Notes on an antibody Fv against a thioredoxin family protein

The target is a thioredoxin family protein from Peptococcus simiae, possibly one domain of a longer chain: METVAFSEDYLEGTVLLFFAGEDCGLCNGMRMKTERVLADRDLRLMEVDLAAVPQLRGTFGVFSFPTLLLLQDGRELVRTAGFFDFGPLEKTLDALGL

The starting antibody has a heavy chain (residues marked H:) and a light chain (L:), each numbered straight through from its first residue, while target residues carry no prefix: VH: EVKLVESGGGLVKPGGSLKLSCAASGFTSDNSAYSWIRQTPEKRLEWVATIILIWNLTYYPDSVKGRFTISKDNARNTLYLQMSSLRSGDTALYYCTRRRYTGELKVVWGQGTTVTVSS VL: DVLMTQTPLSLPVSLGDQASISCRSSQSLLHSMGYNGLEWYLQKPGQSPKLLIYKASNRASGVPDRFSGSGSGTDFTLKISRVEAEDLGVYYCFQLKFPPLTFGSGTKLEIK

Folding the sequences together gives this model.
């Protein structure tokens, strides 16, 4: 999973953003599960570098970790947090042909 | 096609203030990144500020943080750079730019407007 | 801050020569998805900079195929296979992986 500091990369097309915290016991497990569940999709999956750009937490309203957020052209389509529910996410990706 | 035209440059004393404008013509959108980039008399290029309108997100290097503010007036389709506490090191040709990725990256630069900070 | 080092600072050429310009970053610009946050710009005399290459190797629209970008991580190269008069000017590399966004110092391509 790619860690990205420059937020302009999130404006391009469809992107899936992963948010992790410093002391997040669940984050490694959900990072690995996300990569595994979505391995067969042609999808940009990126981890947000909140250390480099901490204001993005407020910008996207990320109040807990981990959080997974699907954007299209900079607009939120779906999110899941904690123990991820991939159901709505995968339905949305299927509808986009991804 | 987007065209960008900067204005508002001039001669200003150290400690002074100046507001630069960048008029955009053609189609623009909230999901573009707009920036100010300056070119020093030594021809070095320096990034100064970025705004991403869809998120109202602004970025600055430490050298201008707290002194410069980037903004955009969507009704007038105009980008601004408010500069204060100007120093001789701020002397440069100031460009505005627009970045947008729609299958490929497009970057548009204006012609620039000159700011000279001198006593 | 990511330091961008360009070499050479001045590159005298004859028309028709191959030219090669190097850019090195103090930190890796490689994203884990396999692309680099590096761009190349040309500023011709009296003009604004113009994008040539993005993501280290992708030519921007309208850029002739004699321009090619290569490299990954910290070492990047711009090559011009046969220099034409319209290619003269100053070439800048630019990183956009890590704020503050930073440019190289420039390489002036000029006639011998």
């Amino acid at each position: 999973m790619e860690t990205v500091a420059f937020s302009e990369d999130y404006l391009e097309g469809t992107v899936l953003l992963f948010f992790a915290g410093e002391d997040c016991g669940l984050c490694n497990g959900m990072r690995m599960k996300t990569e595994r569940v979505l391995a067969d999709r042609d999808l940009r999956l990126m981890e947000v570098d909140l250390a480099a750009v901490p204001q993005l937490r407020g910008t996207f309203g990320v109040f807990s970790f981990p959080t997974l957020l699907l954007l299209q052209d900079g607009r939120e389509l779906v999110r899941t947090a904690g123990f991820f529910d991939f159901g709505p996410l995968e339905k949305t990706l299927d509808a986009l042909g991804l | 096609e987007v065209k960008l035209v900067e204005s508002g440059g001039g001669l200003v004393k150290p400690g002074g203030s100046l507001k630069l404008s960048c008029a955009a013509s053609g189609f623009t959108s909230d999901n573009s990144a707009y920036s100010w980039i300056r070119q020093t008399p030594e021809k070095r290029l320096e990034w100064v500020a970025t705004i991403i309108l869809i998120w109202n997100l602004t970025y600055y290097p430490d050298s201008v943080k707290g002194r410069f503010t980037i903004s955009k007036d969507n009704a007038r389709n105009t980008l601004y750079l408010q500069m204060s506490s100007l120093r001789s090191g701020d002397t440069a040709l100031y460009y505005c730019t627009r970045r947008r990725y729609t299958g490929e990256l497009k970057v548009v630069w204006g012609q620039g407007t000159t700011v000279t900070v001198s006593s | 801050d990511v330091l961008m080092t360009q070499t050479p600072l001045s590159l005298p050429v004859s028309l028709g020569d191959q030219a090669s310009i190097s850019c090195r970053s103090s930190q890796s610009l490689l994203h884990s998805m396999g692309y680099n946050g590096l761009e190349w710009y040309l500023q011709k005399p009296g003009q604004s900079p113009k994008l040539l290459i993005y993501k280290a190797s992708n030519r921007a629209s309208g850029v002739p195929d004699r321009f090619s970008g290569s490299g990954s991580g910290t070492d990047f190269t711009l090559k011009i296979s046969r220099v034409e008069a319209e290619d003269l000017g100053v070439y800048y590399c630019f990183q956009l992986k890590f704020p503050p966004l930073t440019f190289g110092s420039g390489t002036k391509l000029e006639i011998k």

Every structure and every outcome below is computed; nothing has been measured at the bench.

The first variant is H:N31->V + H:W55->I + H:L105->R + L:H31->M, and it is predicted to destabilize the complex by a large margin, so the starting antibody remains the working design. H:W55, in CDR-H2, has the broadest contact of the four: it lies against S7, Y10, L11, T59, F60 and G74 and hydrogen-bonds to the backbone of G74. H:N31 in CDR-H1 only grazes L11 and D73, L:H31 in CDR-L1 rests on E2 and V4, and H:L105 in CDR-H3 has no steady contact. With all four replaced, the model no longer places the antibody with confidence, so there are no new contacts to read. Isoleucine is smaller than tryptophan and has no aromatic ring, which may matter at H:55, but four changes made together cannot be separated.

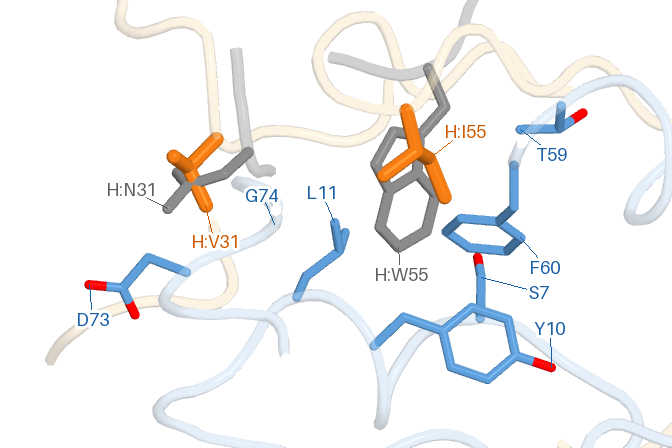
Close-up of H:W55->I and H:N31->V, with the old side chains in gray, the new ones in orange and target residues S7, Y10, L11, T59, F60, D73 and G74 in blue. Throughout, dashed lines are the polar contacts of just the one model drawn; a bond that most other predictions lack is treated as absent in the text.

The next variant is a single replacement in CDR-L1, L:G37->N. It comes out level with the working design in the prediction and is not carried forward. The glycine has no steady contact with the target, and neither does the asparagine. A side chain that meets nothing has little to change, which fits the flat result.

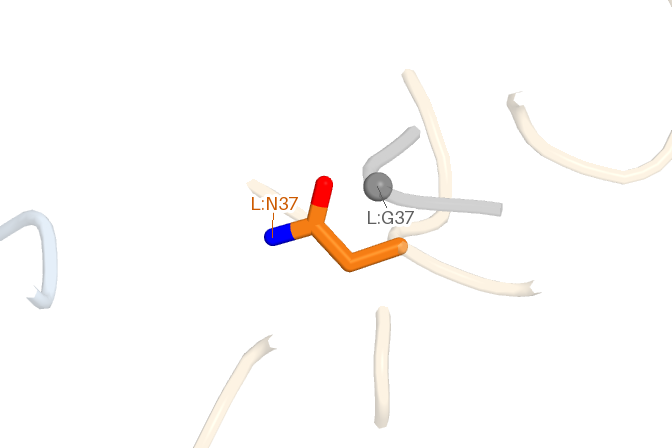
Close-up of L:G37->N, where no target residue is close enough to be drawn.

H:A33->L + H:I52->E + H:I54->T + H:L57->F comes out far behind the working design in the prediction and is set aside. In the working design, H:A33 (CDR-H1) sits against E8. The other three are in CDR-H2: H:I52 touches S7, E8 and L11, H:I54 covers G74 and R75, and H:L57 lies on Q55 and L56. Once they are replaced, the modelled position of the antibody becomes unreliable, and none of the new side chains can be assigned a contact. One plausible contributor is H:I52->E, which brings a negative charge to a spot beside the negative E8. The other three replacements may matter as much.

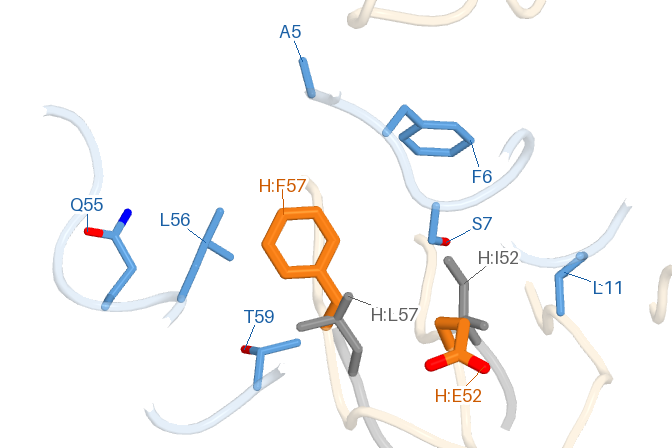
Close-up of H:L57->F and H:I52->E, with target residues A5, F6, S7, L11, Q55, L56 and T59.

H:L57->P + L:S32->I is predicted to destabilize the complex strongly, and the working design stands. H:L57, in CDR-H2, packs against Q55 and L56; L:S32, in CDR-L1, packs against E2. Again the variant has no dependable modelled pose. Proline restricts the backbone, and the neighbouring H:T58 uses its own backbone to hydrogen-bond with Q55, so a disturbed loop is a reasonable suspicion. The pair does not show which replacement does the harm.

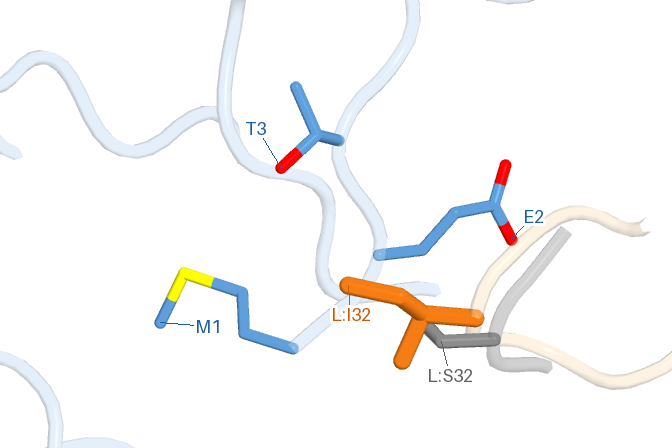
Close-up of L:S32->I, with the variant laid onto the earlier design's pose and target residues M1, E2 and T3 drawn.

H:S32->T, a small replacement in CDR-H1, leaves the predicted stability of the complex about where it was, and the working design is kept. The serine makes only a glancing contact with L11, and the threonine makes no steady contact at all. The two side chains are alike in size and polarity, and so little contact is at stake that a flat result is unsurprising.

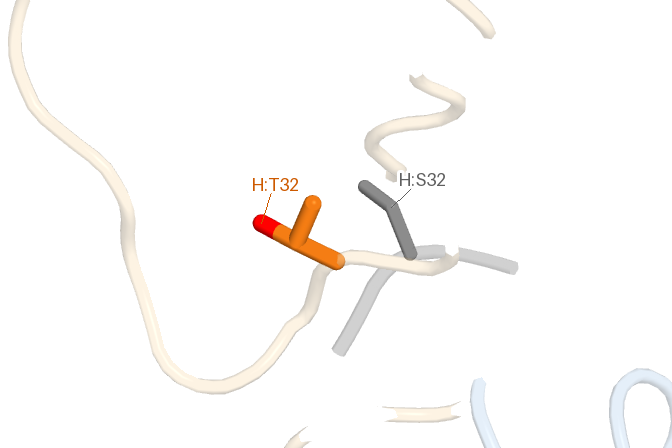
Close-up of H:S32->T, where no target residue is close enough to be drawn.

L:H31->Y + L:M33->W, both in CDR-L1, is predicted to stabilize the complex by a large margin, and both replacements enter the working design. The old histidine rests on E2 and V4; the new tyrosine packs against D9 and hydrogen-bonds to it. The old methionine hydrogen-bonds to E2 through its backbone; the new tryptophan gives that up and lies on R44 and M46. Elsewhere, H:T50 gains contact with F6, the side chain of H:Y59 gains a hydrogen bond to the backbone of A5, and L:S32 loses its packing on E2. A likely reason is that two larger aromatic side chains let CDR-L1 reach more of the target, though the pair does not divide the credit.

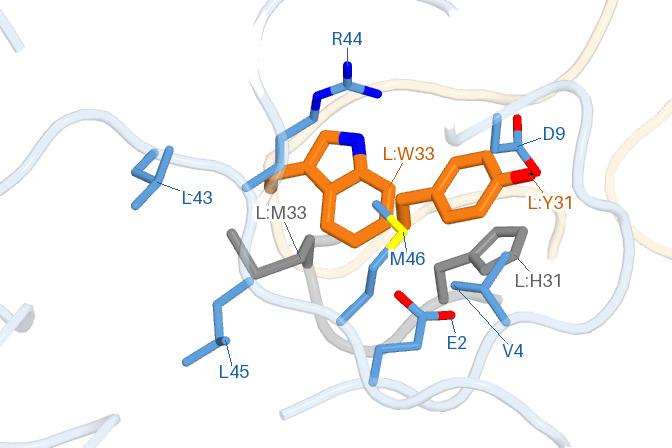
Close-up of L:M33->W and L:H31->Y, with target residues E2, V4, D9, L43, R44, L45 and M46.

H:I52->L + L:S32->A + L:G37->N + L:L96->R comes out ahead in the prediction, by a clear but not large margin, and all four are carried forward. In CDR-H2, position H:52 shifts from E8 and L11 to S7 and E8. In CDR-L1, L:A32 keeps the backbone hydrogen bond to E2 and adds packing on it, while L:N37 now hydrogen-bonds to D9. In CDR-L3, the old L:L96 only grazes F6 and D9, whereas the new arginine forms a salt bridge with E8. H:R99 loses its packing on E8. Positive arginine beside negative E8 is the simplest explanation on offer, but the four arrive together and the gain belongs to the set.

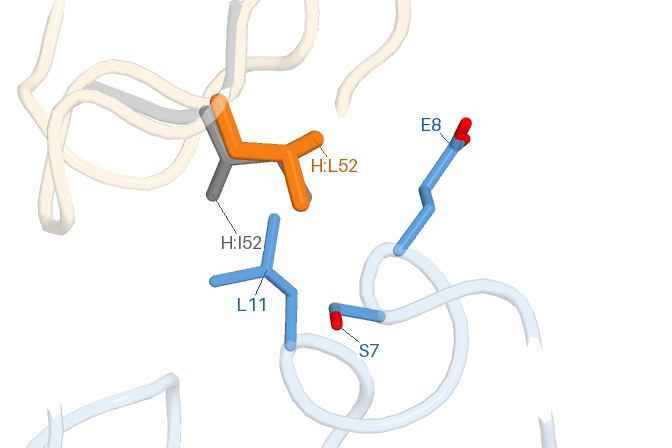
Close-up of H:I52->L, with target residues S7, E8 and L11.

H:L52->F + H:I54->R + H:W55->D + L:A32->I is predicted to destabilize the complex severely, so none of it is kept. Three of the four are in CDR-H2. There H:L52 sits on S7 and E8, H:I54 on G74, and H:W55 on S7, Y10, L11, T59, F60, L71 and G74. In CDR-L1, L:A32 packs against E2 and hydrogen-bonds to it through its backbone. The model finds no trustworthy placement for the variant. Aspartate at H:55 would set a small charged group where a large aromatic one faces L11, F60 and L71, a probable handicap, though not one this group of four can isolate.

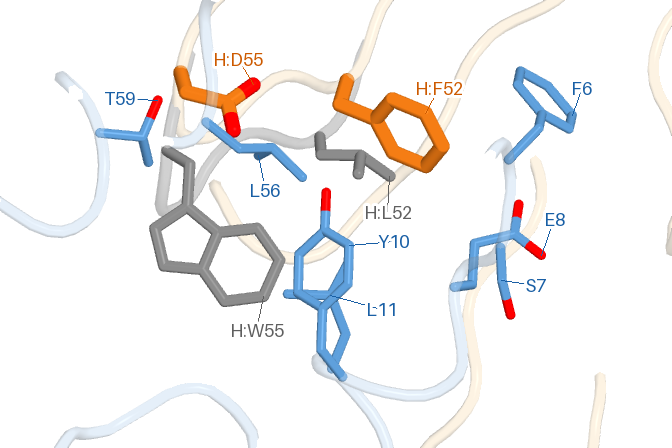
Close-up of H:W55->D and H:L52->F, with target residues F6, S7, E8, Y10, L11, L56 and T59.

H:G103->P, a single replacement in CDR-H3, comes out ahead of the working design in the prediction, again by a plain margin, and is carried forward. Neither the glycine nor the proline has a steady contact with the target. Two contacts elsewhere even disappear: H:Y59 no longer packs on S7, and L:Y31 no longer packs on D9. The contacts therefore do not explain the gain. Proline is stiffer than glycine, so a steadier loop is possible, but that is a guess.

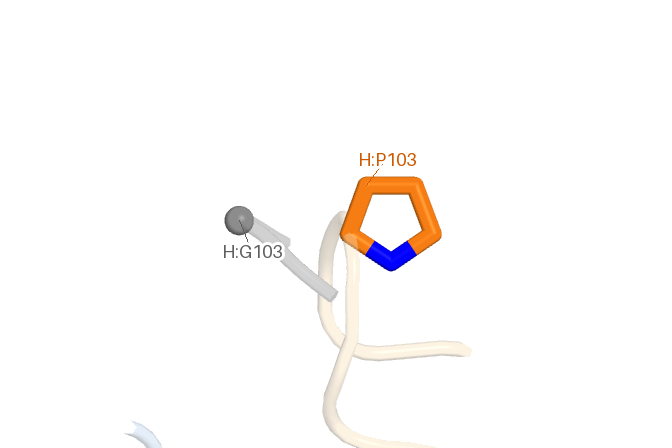
Close-up of H:G103->P, with the old binder laid onto the new pose and no target residue close enough to be drawn.

L:R96->K, in CDR-L3, is about even with the working design in the prediction, and the arginine stays. The arginine forms a salt bridge with E8. The lysine keeps that one, adds another with D9, and packs on F6 and E8, while L:Y31 regains its packing on D9. These extra contacts bring no predicted gain. Both side chains are positively charged, which probably accounts for how easily they trade places.

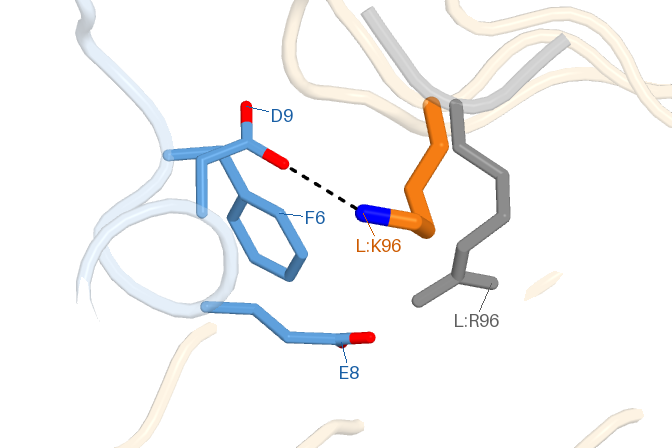
Close-up of L:R96->K, with target residues F6, E8 and D9.

L:W33->D, in CDR-L1, is predicted to destabilize the complex by a large margin, and the tryptophan is retained. The tryptophan packs on R44 and M46. The aspartate still reaches R44, now with a salt bridge as well as packing, but it loses M46. H:Y59 also gains packing on S7. Here a single replacement isolates the effect: matching the charge of R44 does not, it seems, make up for the lost aromatic surface.

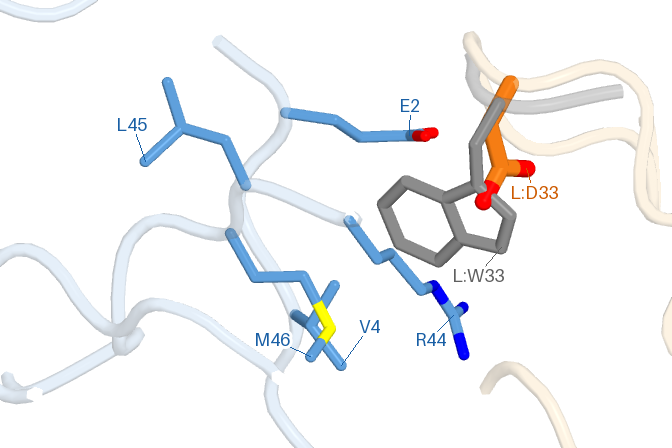
Close-up of L:W33->D, with target residues E2, V4, R44, L45 and M46.

H:W55->F + H:Y59->W + L:Y31->D + L:W33->L falls far behind the working design in the prediction and is not adopted. In CDR-H2, H:W55 covers S7, Y10, L11, T59, F60, L71 and G74. Nearby, H:Y59 packs on F6 and V53, and its side chain hydrogen-bonds both to S7 and to that residue's backbone. In CDR-L1, L:Y31 packs on E2 and hydrogen-bonds to D9, and L:W33 lies on R44 and M46. With all four altered, the predicted pose is too uncertain to read. L:Y31->D would place a negative charge near the negative D9, which is unlikely to help, but the blame cannot be assigned to one replacement.

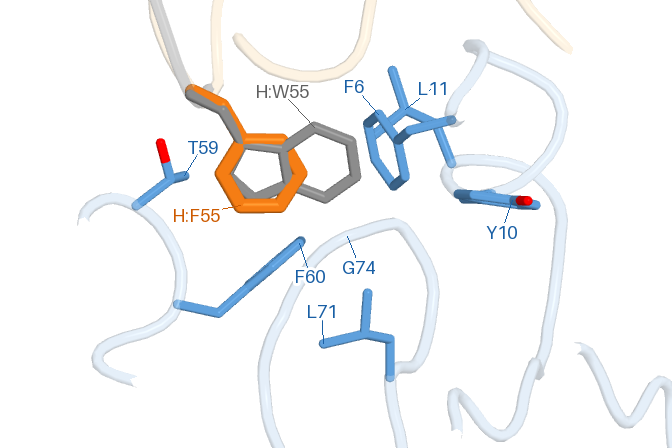
Close-up of H:W55->F, with target residues F6, Y10, L11, T59, F60, L71 and G74.

H:Y59->Q + H:R99->V + L:Y31->F + L:L101->G is predicted to be strongly destabilizing, and the working design is unchanged. This time the pose can be read. In CDR-H2, glutamine at H:59 only brushes F6 and V53 and loses the hydrogen bonds at S7. In CDR-H3, valine at H:99 loses the salt bridge with E8. In CDR-L1, phenylalanine at L:31 shifts to V4, giving up E2 and the hydrogen bond to D9. In CDR-L3, glycine at L:101 no longer reaches F6. L:A32 gains packing on E2, but H:T50 lets go of F6 and H:L57 of L56. Losing so many contacts at once probably explains the size of the drop, without ranking the four.

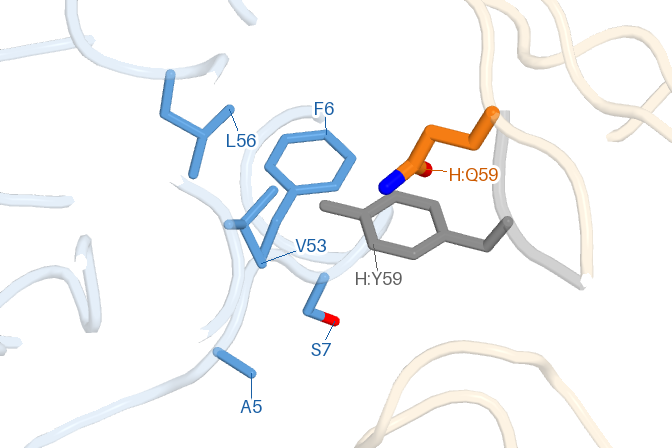
Close-up of H:Y59->Q, with target residues A5, F6, S7, V53 and L56.

L:W33->M puts methionine, the residue of the starting antibody, back into CDR-L1. It comes out behind in the prediction, by a plain margin, and the tryptophan stays. The tryptophan packs on R44 and M46; the methionine packs on L43 and R44, and L:Y35 picks up a hydrogen bond to R44. Methionine is greasy but smaller and not aromatic, so it likely covers this patch less well.

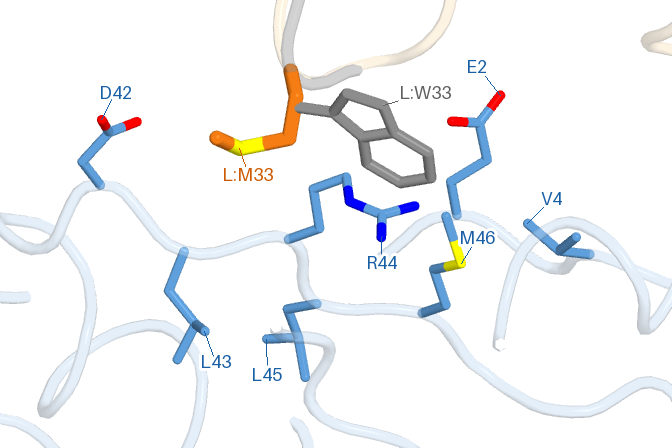
Close-up of L:W33->M, with target residues E2, V4, D42, L43, R44, L45 and M46.

H:L52->H, in CDR-H2, is predicted to destabilize the complex by a large margin, and the leucine is kept. On contacts alone this is puzzling. The leucine packs on S7 and E8; the histidine packs on both, adds L11 and hydrogen-bonds to S7. H:Y59 gains packing on S7, H:R99 on E8 and L:Y31 on D9. The contacts do not account for the loss, and a longer list of them is clearly no guarantee of a better prediction.

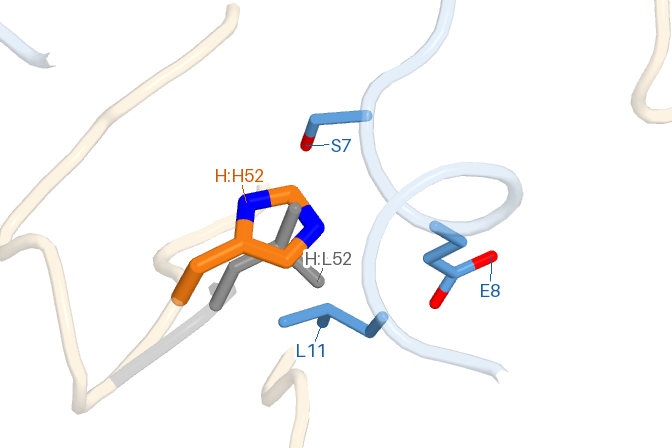
Close-up of H:L52->H, with target residues S7, E8 and L11.

L:Y35->L + L:N37->T + L:K97->R + L:L101->W comes out far behind in the prediction and is not carried forward. In CDR-L1, L:Y35 and L:N37 only graze R44 and D9, and their replacements have no steady contact. In CDR-L3, arginine at L:97 keeps the salt bridge with E2 that the lysine makes, but tryptophan at L:101 loses the leucine's packing on F6. H:T50 loses F6 too. Tryptophan is much bulkier than leucine and may not fit at L:101, though the other three replacements share the uncertainty.

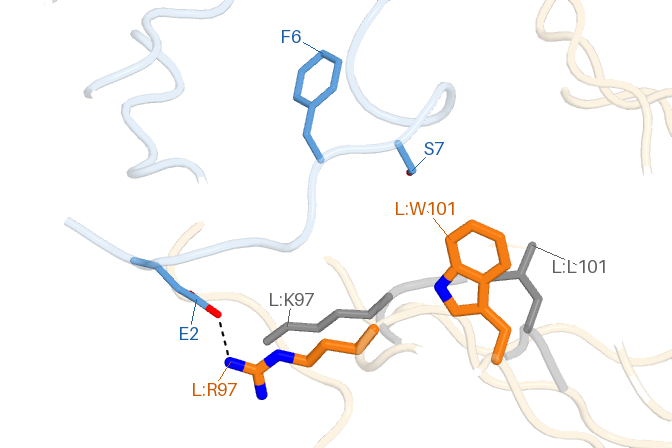
Close-up of L:K97->R and L:L101->W, with target residues E2, F6 and S7.

The best design overall is therefore the working design that took in H:G103->P. It differs from the starting antibody by H:I52->L, H:G103->P, L:H31->Y, L:S32->A, L:M33->W, L:G37->N and L:L96->R, and it is predicted to be far more stable in complex with the target: VH: EVKLVESGGGLVKPGGSLKLSCAASGFTSDNSAYSWIRQTPEKRLEWVATILLIWNLTYYPDSVKGRFTISKDNARNTLYLQMSSLRSGDTALYYCTRRRYTPELKVVWGQGTTVTVSS VL: DVLMTQTPLSLPVSLGDQASISCRSSQSLLYAWGYNNLEWYLQKPGQSPKLLIYKASNRASGVPDRFSGSGSGTDFTLKISRVEAEDLGVYYCFQRKFPPLTFGSGTKLEIK

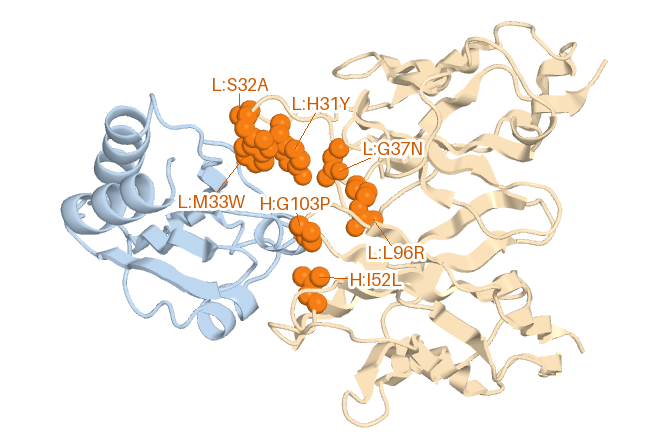
The whole final complex, with the target in pale blue, the binder in pale orange and the side chains that differ from the start shown as orange spheres.

What does this target want from a binder, as far as the predictions go? The clearest lesson is at L:33, where tryptophan is favored over both methionine and aspartate in single replacements: the patch around R44 and M46 calls for a large aromatic side chain. At H:52, leucine is favored over histidine, also in a single test, though the contacts do not say why. H:G103->P helps on its own without touching the target, so residues away from the interface deserve attention too.

CDR-H2 carries much of the rest. H:W55 covers the greasy surface formed by L11, F60 and L71, and H:Y59 combines packing on F6 and V53 with hydrogen bonds at S7. Every variant that changes either one falls far behind, but always alongside other replacements, so keeping both is prudent rather than proven. The same caution applies to the leucines H:L57, on L56 and T59, and L:L101, on F6.

The target also shows a run of acids: E2, E8, D9 and E12. Positive side chains suit them. H:R99 and L:R96 pair with E8, L:K97 with E2 and L:K55 with E12, and at L:96 lysine does as well as arginine. Tyrosine at L:31 offers D9 a hydrogen bond, and it belongs to the pair that brings the large early gain. What the predictions advise against is adding acids to this face of the binder: glutamate at H:52, and aspartate at H:55, L:31 or L:33, all appear in variants that fall far behind, although only the one at L:33 is tested alone.